# Fitting a helical minibinder to an ABM domain

An arginine stood out on the surface of the target, an ABM domain-containing protein, offering a binder both a positive charge and backbone atoms for hydrogen bonding. From there the site ran past a strand and a nonpolar patch to a helix bearing glutamates. A 94-residue minibinder lay across this surface.

Target sequence: MDVSVYTLGIWLVKPGHEDDFVKAWKDMADRTHKDYPGGRGLLMRDRDVPNRFISTGPWASLEQVEQWRASAAFTEGLASVRDIIEHFEPHTLDEAATIG

Starting binder sequence: MSEEEKKKKKKKKKKRRKELYFDVLMLIQKSKFRIILYFKKNGSKVNDEDTKKKVRKEADNVKDLYSKFKKEDSNEVLDKLYDRFMKRVEKALS

Nothing here was measured: every structure and every outcome is a computed prediction.

The binder's first helix supplied most of the starting interface. Its K18, E19 and D23 gathered around that arginine, target R82. Binder Y21, F22, L25 and M26 covered the strand and nonpolar patch, and positions 29 to 40 followed the helical stretch between target T75 and E63. From the third helix, binder V77 touched target E89, and binder R88 paired with target E66. Each design was made from the current lead, the best sequence up to that point, and compared with it.

## The first helix and its polar neighbours

The first design combined K30R and K32Q, and it ranked far lower than the starting binder. Binder K30 had rested against target T75, and K32 against target E66, but neither replacement held a steady contact. Arginine kept the charge with a bulkier tip, while glutamine gave up a positive charge beside an acid. Either could have been responsible.

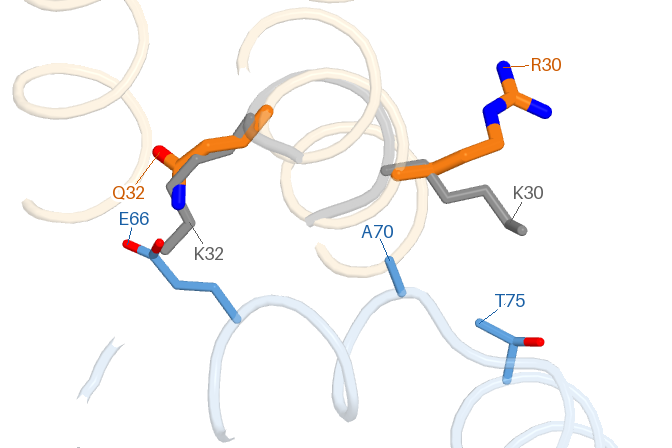
Edits K30R and K32Q near target E66, A70 and T75, with old side chains in gray, new ones in orange and target residues in blue. These views use one predicted model apiece and draw its polar contacts as dashes; the text follows the consensus of the predictions, so the two can differ.

With E19D and K30I, predicted binding was much weaker. The shorter D19 kept the salt bridge and backbone hydrogen bond to target R82 and no longer sat close to the like charge of target D83. I30 still touched target T75, while binder K15 gained a salt bridge to target D83 and K18 met target E86. These contacts did not explain the decline.

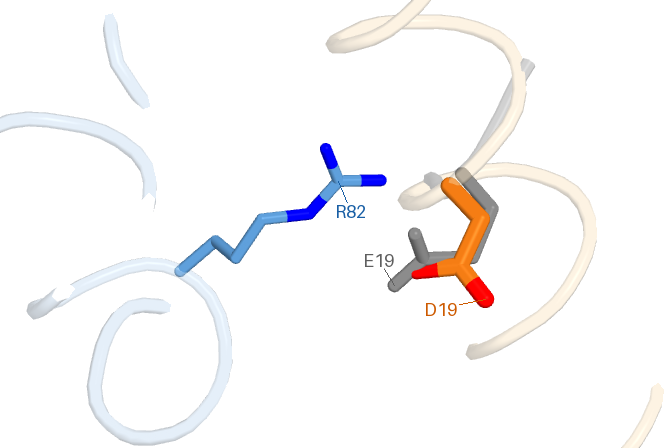
The binder's E19D edit beside target R82.

Pairing E19D with I36L improved the modelled interface, and this design became the current lead. D19 again held target R82 while avoiding target D83, and position 36 shifted its contact from target E66 to E63. Less repulsion and a better-fitting leucine were both plausible contributors. Because E19D also appeared in the previous design, the comparison suggested that K30I had been the costly edit there.

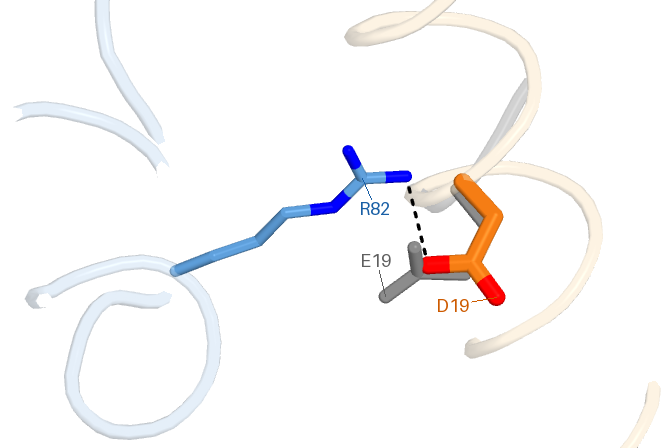
Glutamate and aspartate at the site of E19D, facing target R82.

The next design carried F22P and D23N, and it ranked far worse. In the current lead, F22 nestled among target L78, R82, I85 and F88, and D23 formed a salt bridge with R82. The variant could not be placed reliably on the target, so its contacts were unknown. Proline lacks the backbone hydrogen that a helix needs and may have distorted this one, although the lost ring and charge could also have mattered.

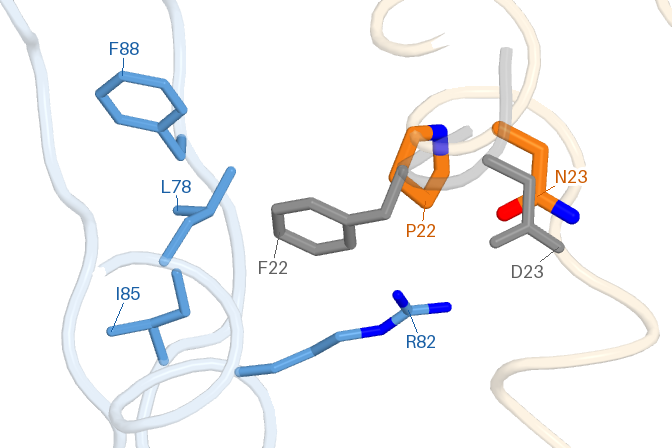
F22P and D23N laid onto the earlier design's pose, near target L78, R82, I85 and F88.

## Around the target's acidic helix

D23S together with F33M weakened predicted binding. Serine at 23 gave up the salt bridge to target R82. Methionine at 33 still touched target Q67 and A70 but lost the phenylalanine's contact with E66, and binder K40 slipped away from target E63. With losses at both ends of the site, neither edit could be singled out.

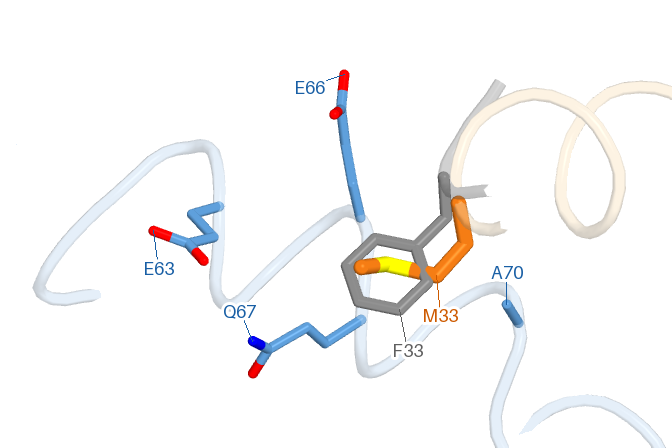
F33M beside target E63, E66, Q67 and A70.

F33Y alone ranked higher and was carried forward in the current lead. Tyrosine preserved the ring's contacts with target E66, Q67 and A70 and added a hydrogen bond to Q67, although binder K40 lost its packing against target E63. A ring with a polar tip probably suited this partly polar surface, since it could cover the helix and bond to it as well.

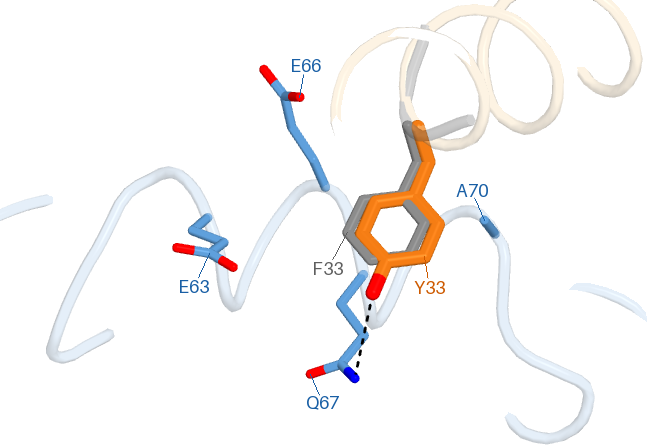
F33Y with target E63, E66, Q67 and A70 around it.

After Y33L, the modelled interface deteriorated sharply. Leucine reached target Q67 and A70, but the contact with E66 and the hydrogen bond to Q67 were gone. Methionine had missed E66 too, which suggested that this position needed the breadth of a large ring and that being nonpolar was not enough.

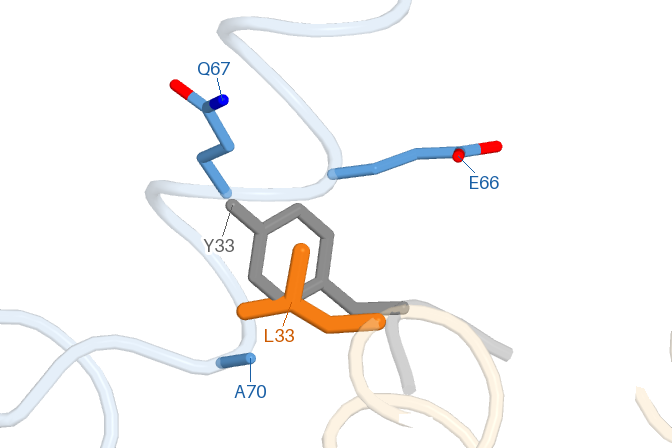
Y33L opposite target E66, Q67 and A70.

D83N, in the binder's third helix, left the ranking essentially unchanged and was not kept. Neither the aspartate nor the asparagine made a lasting contact with the target, so the charge at this position probably mattered little to the interface.

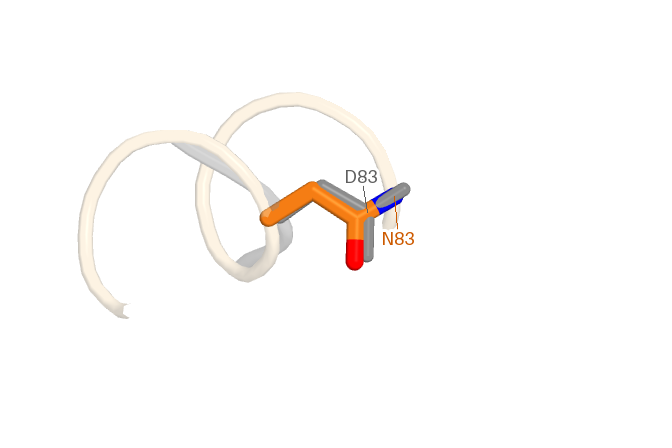
The binder's D83N edit, with no target residue near enough to be drawn.

A design with Y33H and L36K ranked lower than the current lead. Histidine's smaller ring kept target Q67 and A70 but lost E66 and the hydrogen bond, and binder K30 lost a contact with target A70. K36 exchanged leucine's contact with target E63 for a salt bridge to E66. Adding a favorable charge pair was therefore no guarantee of a gain, though the lysine was never tested alone.

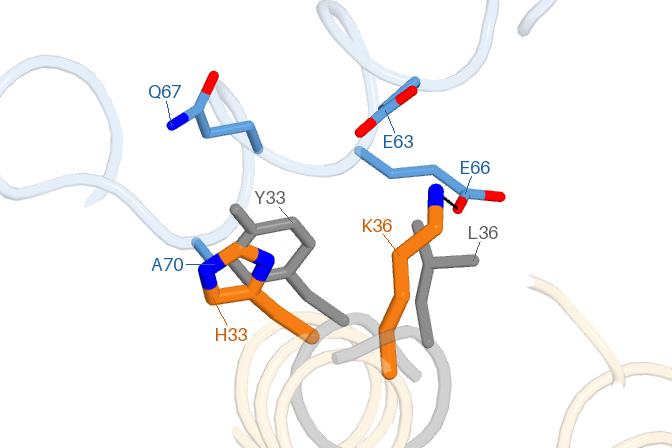
Y33H and L36K near target E63, E66, Q67 and A70.

L36E made predicted binding far weaker. Where leucine had leaned on target E63, glutamate placed a negative charge near target E66, and the salt bridge from binder R88 to E66 disappeared. Repulsion was the likely cause, with an effect that appeared to spread to a neighbouring binder helix.

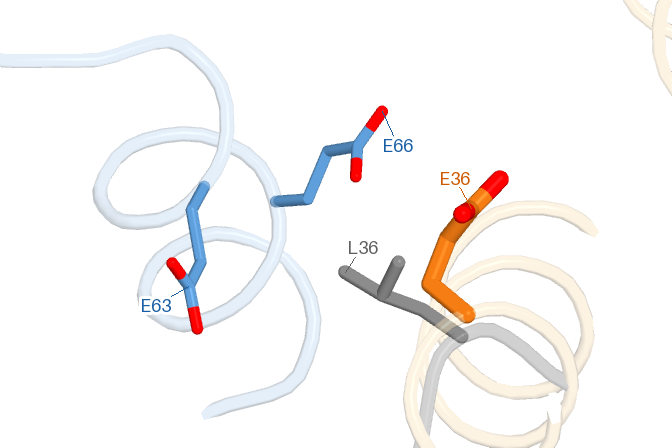
L36E beside target E63 and E66.

The binder edit R88K ranked worse. Both arginine and lysine formed a salt bridge with target E66, so the contacts alone gave no reason. Arginine's longer reach and broad, flat charged group may have made the same pairing with better geometry.

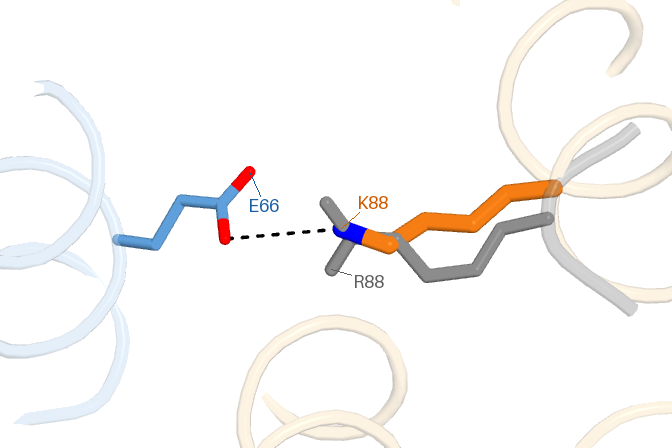
R88K in the binder's third helix, facing target E66.

## The two ends of the site

When K18R was combined with D19E, the modelled interface deteriorated. R18 kept the hydrogen bonds to the backbone of target R82 and I85, touched E86 and avoided the like charge of target K14, and binder K40 regained its packing against target E63. E19 still held target R82 but came close to target D83 again. That renewed repulsion was a possible cause, although a cost from the bulkier arginine could not be excluded.

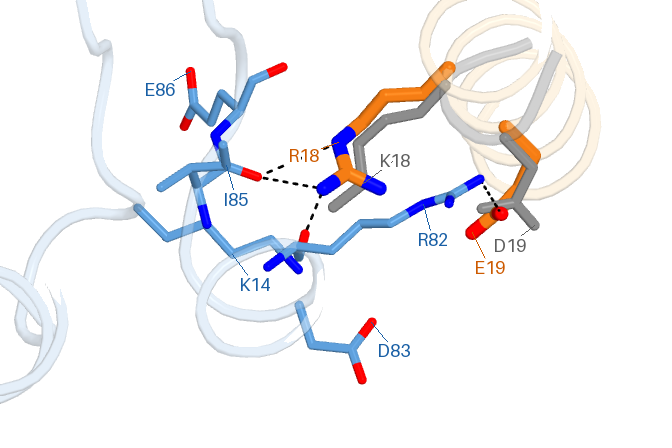
K18R and D19E among target K14, R82, D83, I85 and E86.

Predicted binding was weaker with L36G. Glycine had no side chain to meet target E63, and binder Y33 lost its contact with target E66. Leucine may thus have supported the tyrosine one helical turn away, as well as touching the target itself. Glycine's flexibility could also have loosened the helix.

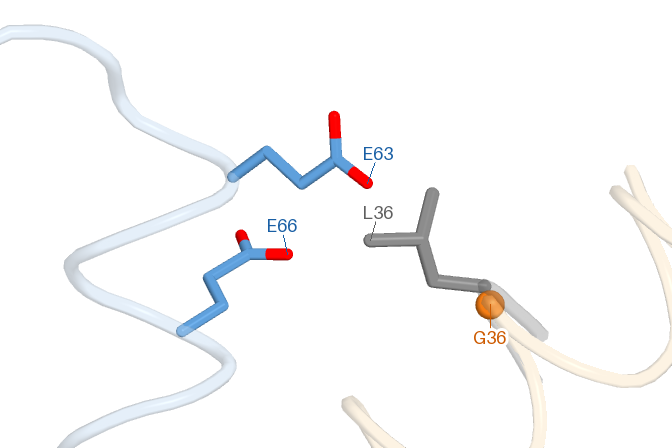
L36G opposite target E63 and E66.

## The nonpolar patch and the adjoining strand

F22L and Q29F together gave stronger predicted binding, and both passed into the current lead. L22 touched only target R82, giving up the ring's contacts with L78, I85 and F88. F29 kept the glutamine's contact with target R69 and extended to F74 and P90. Meanwhile binder K18 met target E86, and D19 came near target D83. The new nonpolar contacts at 29 plausibly outweighed those lost at 22, but neither edit was made separately.

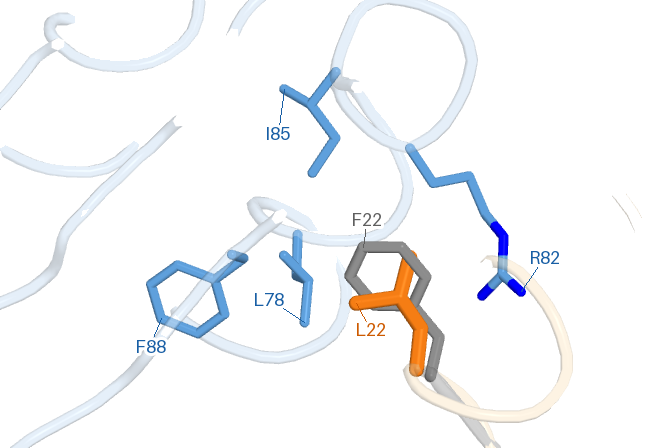
F22L beside target L78, R82, I85 and F88.

The design bearing D19E and F29L ranked far lower. Position 19 had the same partners before and after, including the nearby negative charge of target D83. L29 retained target R69 and F74 but fell short of P90. This pointed to the value of a ring spanning the target's helical surface and its strand, though the longer acid at 19 may have shared the blame.

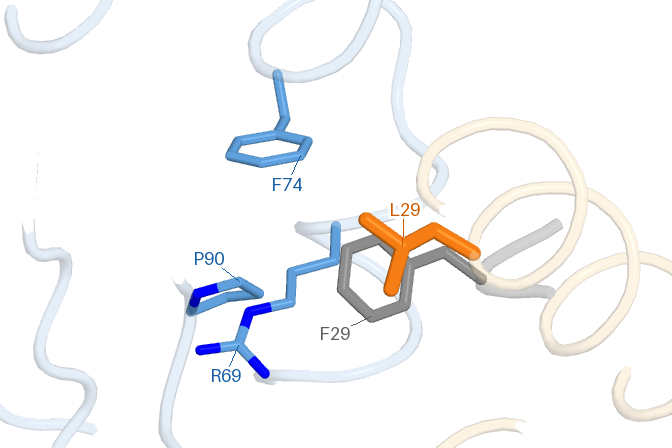
F29L facing target R69, F74 and P90.

With K18H, predicted binding stayed about level, and the current lead kept its lysine. Histidine preserved the hydrogen bonds to the backbone of target R82 and I85, bonded to that of E86 as well, and lay against I85 and E86. It also removed the like-charge pairing with target K14. The richer set of contacts brought no clear advantage, perhaps because lysine already made the important backbone bonds.

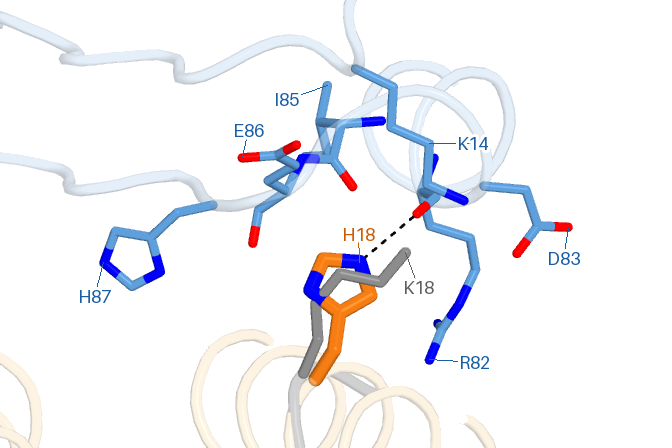
K18H near target K14, R82, D83, I85, E86 and H87.

F29Y ranked about the same as the current lead and was not adopted. Tyrosine stayed against target R69 and F74 and hydrogen-bonded to R69, but lost P90. Elsewhere, binder V77 picked up target P90, L22 reached target L78, and L36 left target E63. Gains and losses seemed to cancel, so direct contact between position 29 and target P90 was apparently replaceable.

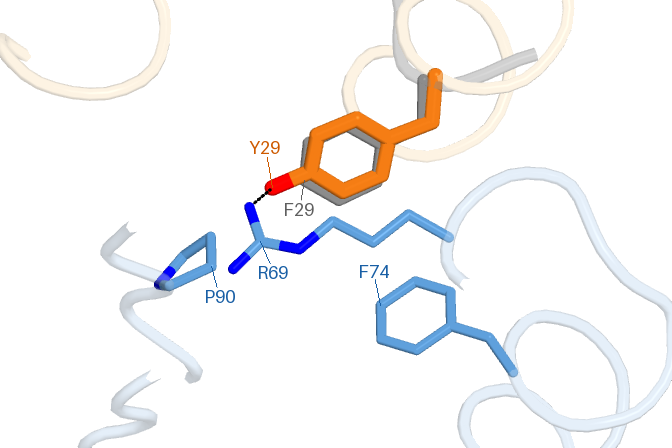
F29Y beside target R69, F74 and P90.

The binder edits K14L and L25F produced a design that ranked far worse. Binder K14 had made no steady contact, whereas L25 had sat against target F88 and P90. No dependable bound arrangement emerged for the variant. Phenylalanine may have been too bulky against the strand, but there were no new contacts to confirm this, and an effect of K14L remained possible.

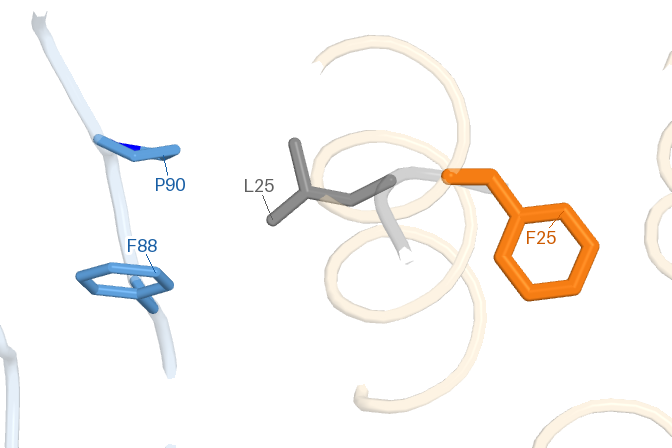
L25F with target F88 and P90.

## The whole interface

The best design overall was the one that introduced F22L and Q29F, on top of E19D, I36L and F33Y. It ranked far higher than the starting binder, and its interface was predicted with confidence.

Final binder sequence: MSEEEKKKKKKKKKKRRKDLYLDVLMLIFKSKYRILLYFKKNGSKVNDEDTKKKVRKEADNVKDLYSKFKKEDSNEVLDKLYDRFMKRVEKALS

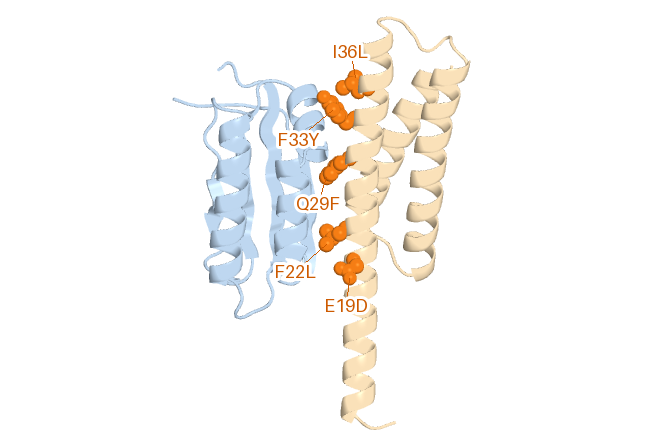
The whole final complex, with the target in pale blue, the binder in pale orange and the side chains that differ from the start as orange spheres.

The predictions favored a continuous helix whose chemistry changed along the site. Around target R82, they favored acids at binder positions 19 and 23, with the shorter aspartate tentatively preferred at 19, near target D83. Position 18 hydrogen-bonded to the target's backbone, a job that lysine and histidine did about equally well.

In the middle, the favored surface was largely nonpolar. Binder L25 lay against target F88 and P90, and leucine at 22 accompanied an aromatic ring at 29, either phenylalanine or tyrosine, over target R69 and F74. Binder Y21 on the strand and M26 against target T75 and L78 completed this region, though neither was varied.

At the acidic helix, single edits gave the clearest evidence. The predictions favored tyrosine at binder position 33, covering the helix and bonding to target Q67, along with leucine at 36 and arginine at 88 opposite target E66. They disfavored leucine at 33, glutamate or glycine at 36, and lysine at 88. Paired edits argued, less conclusively, against replacing the binder's lysines at 30 and 32, removing the charge at 23, enlarging L25 or putting proline into the binding helix.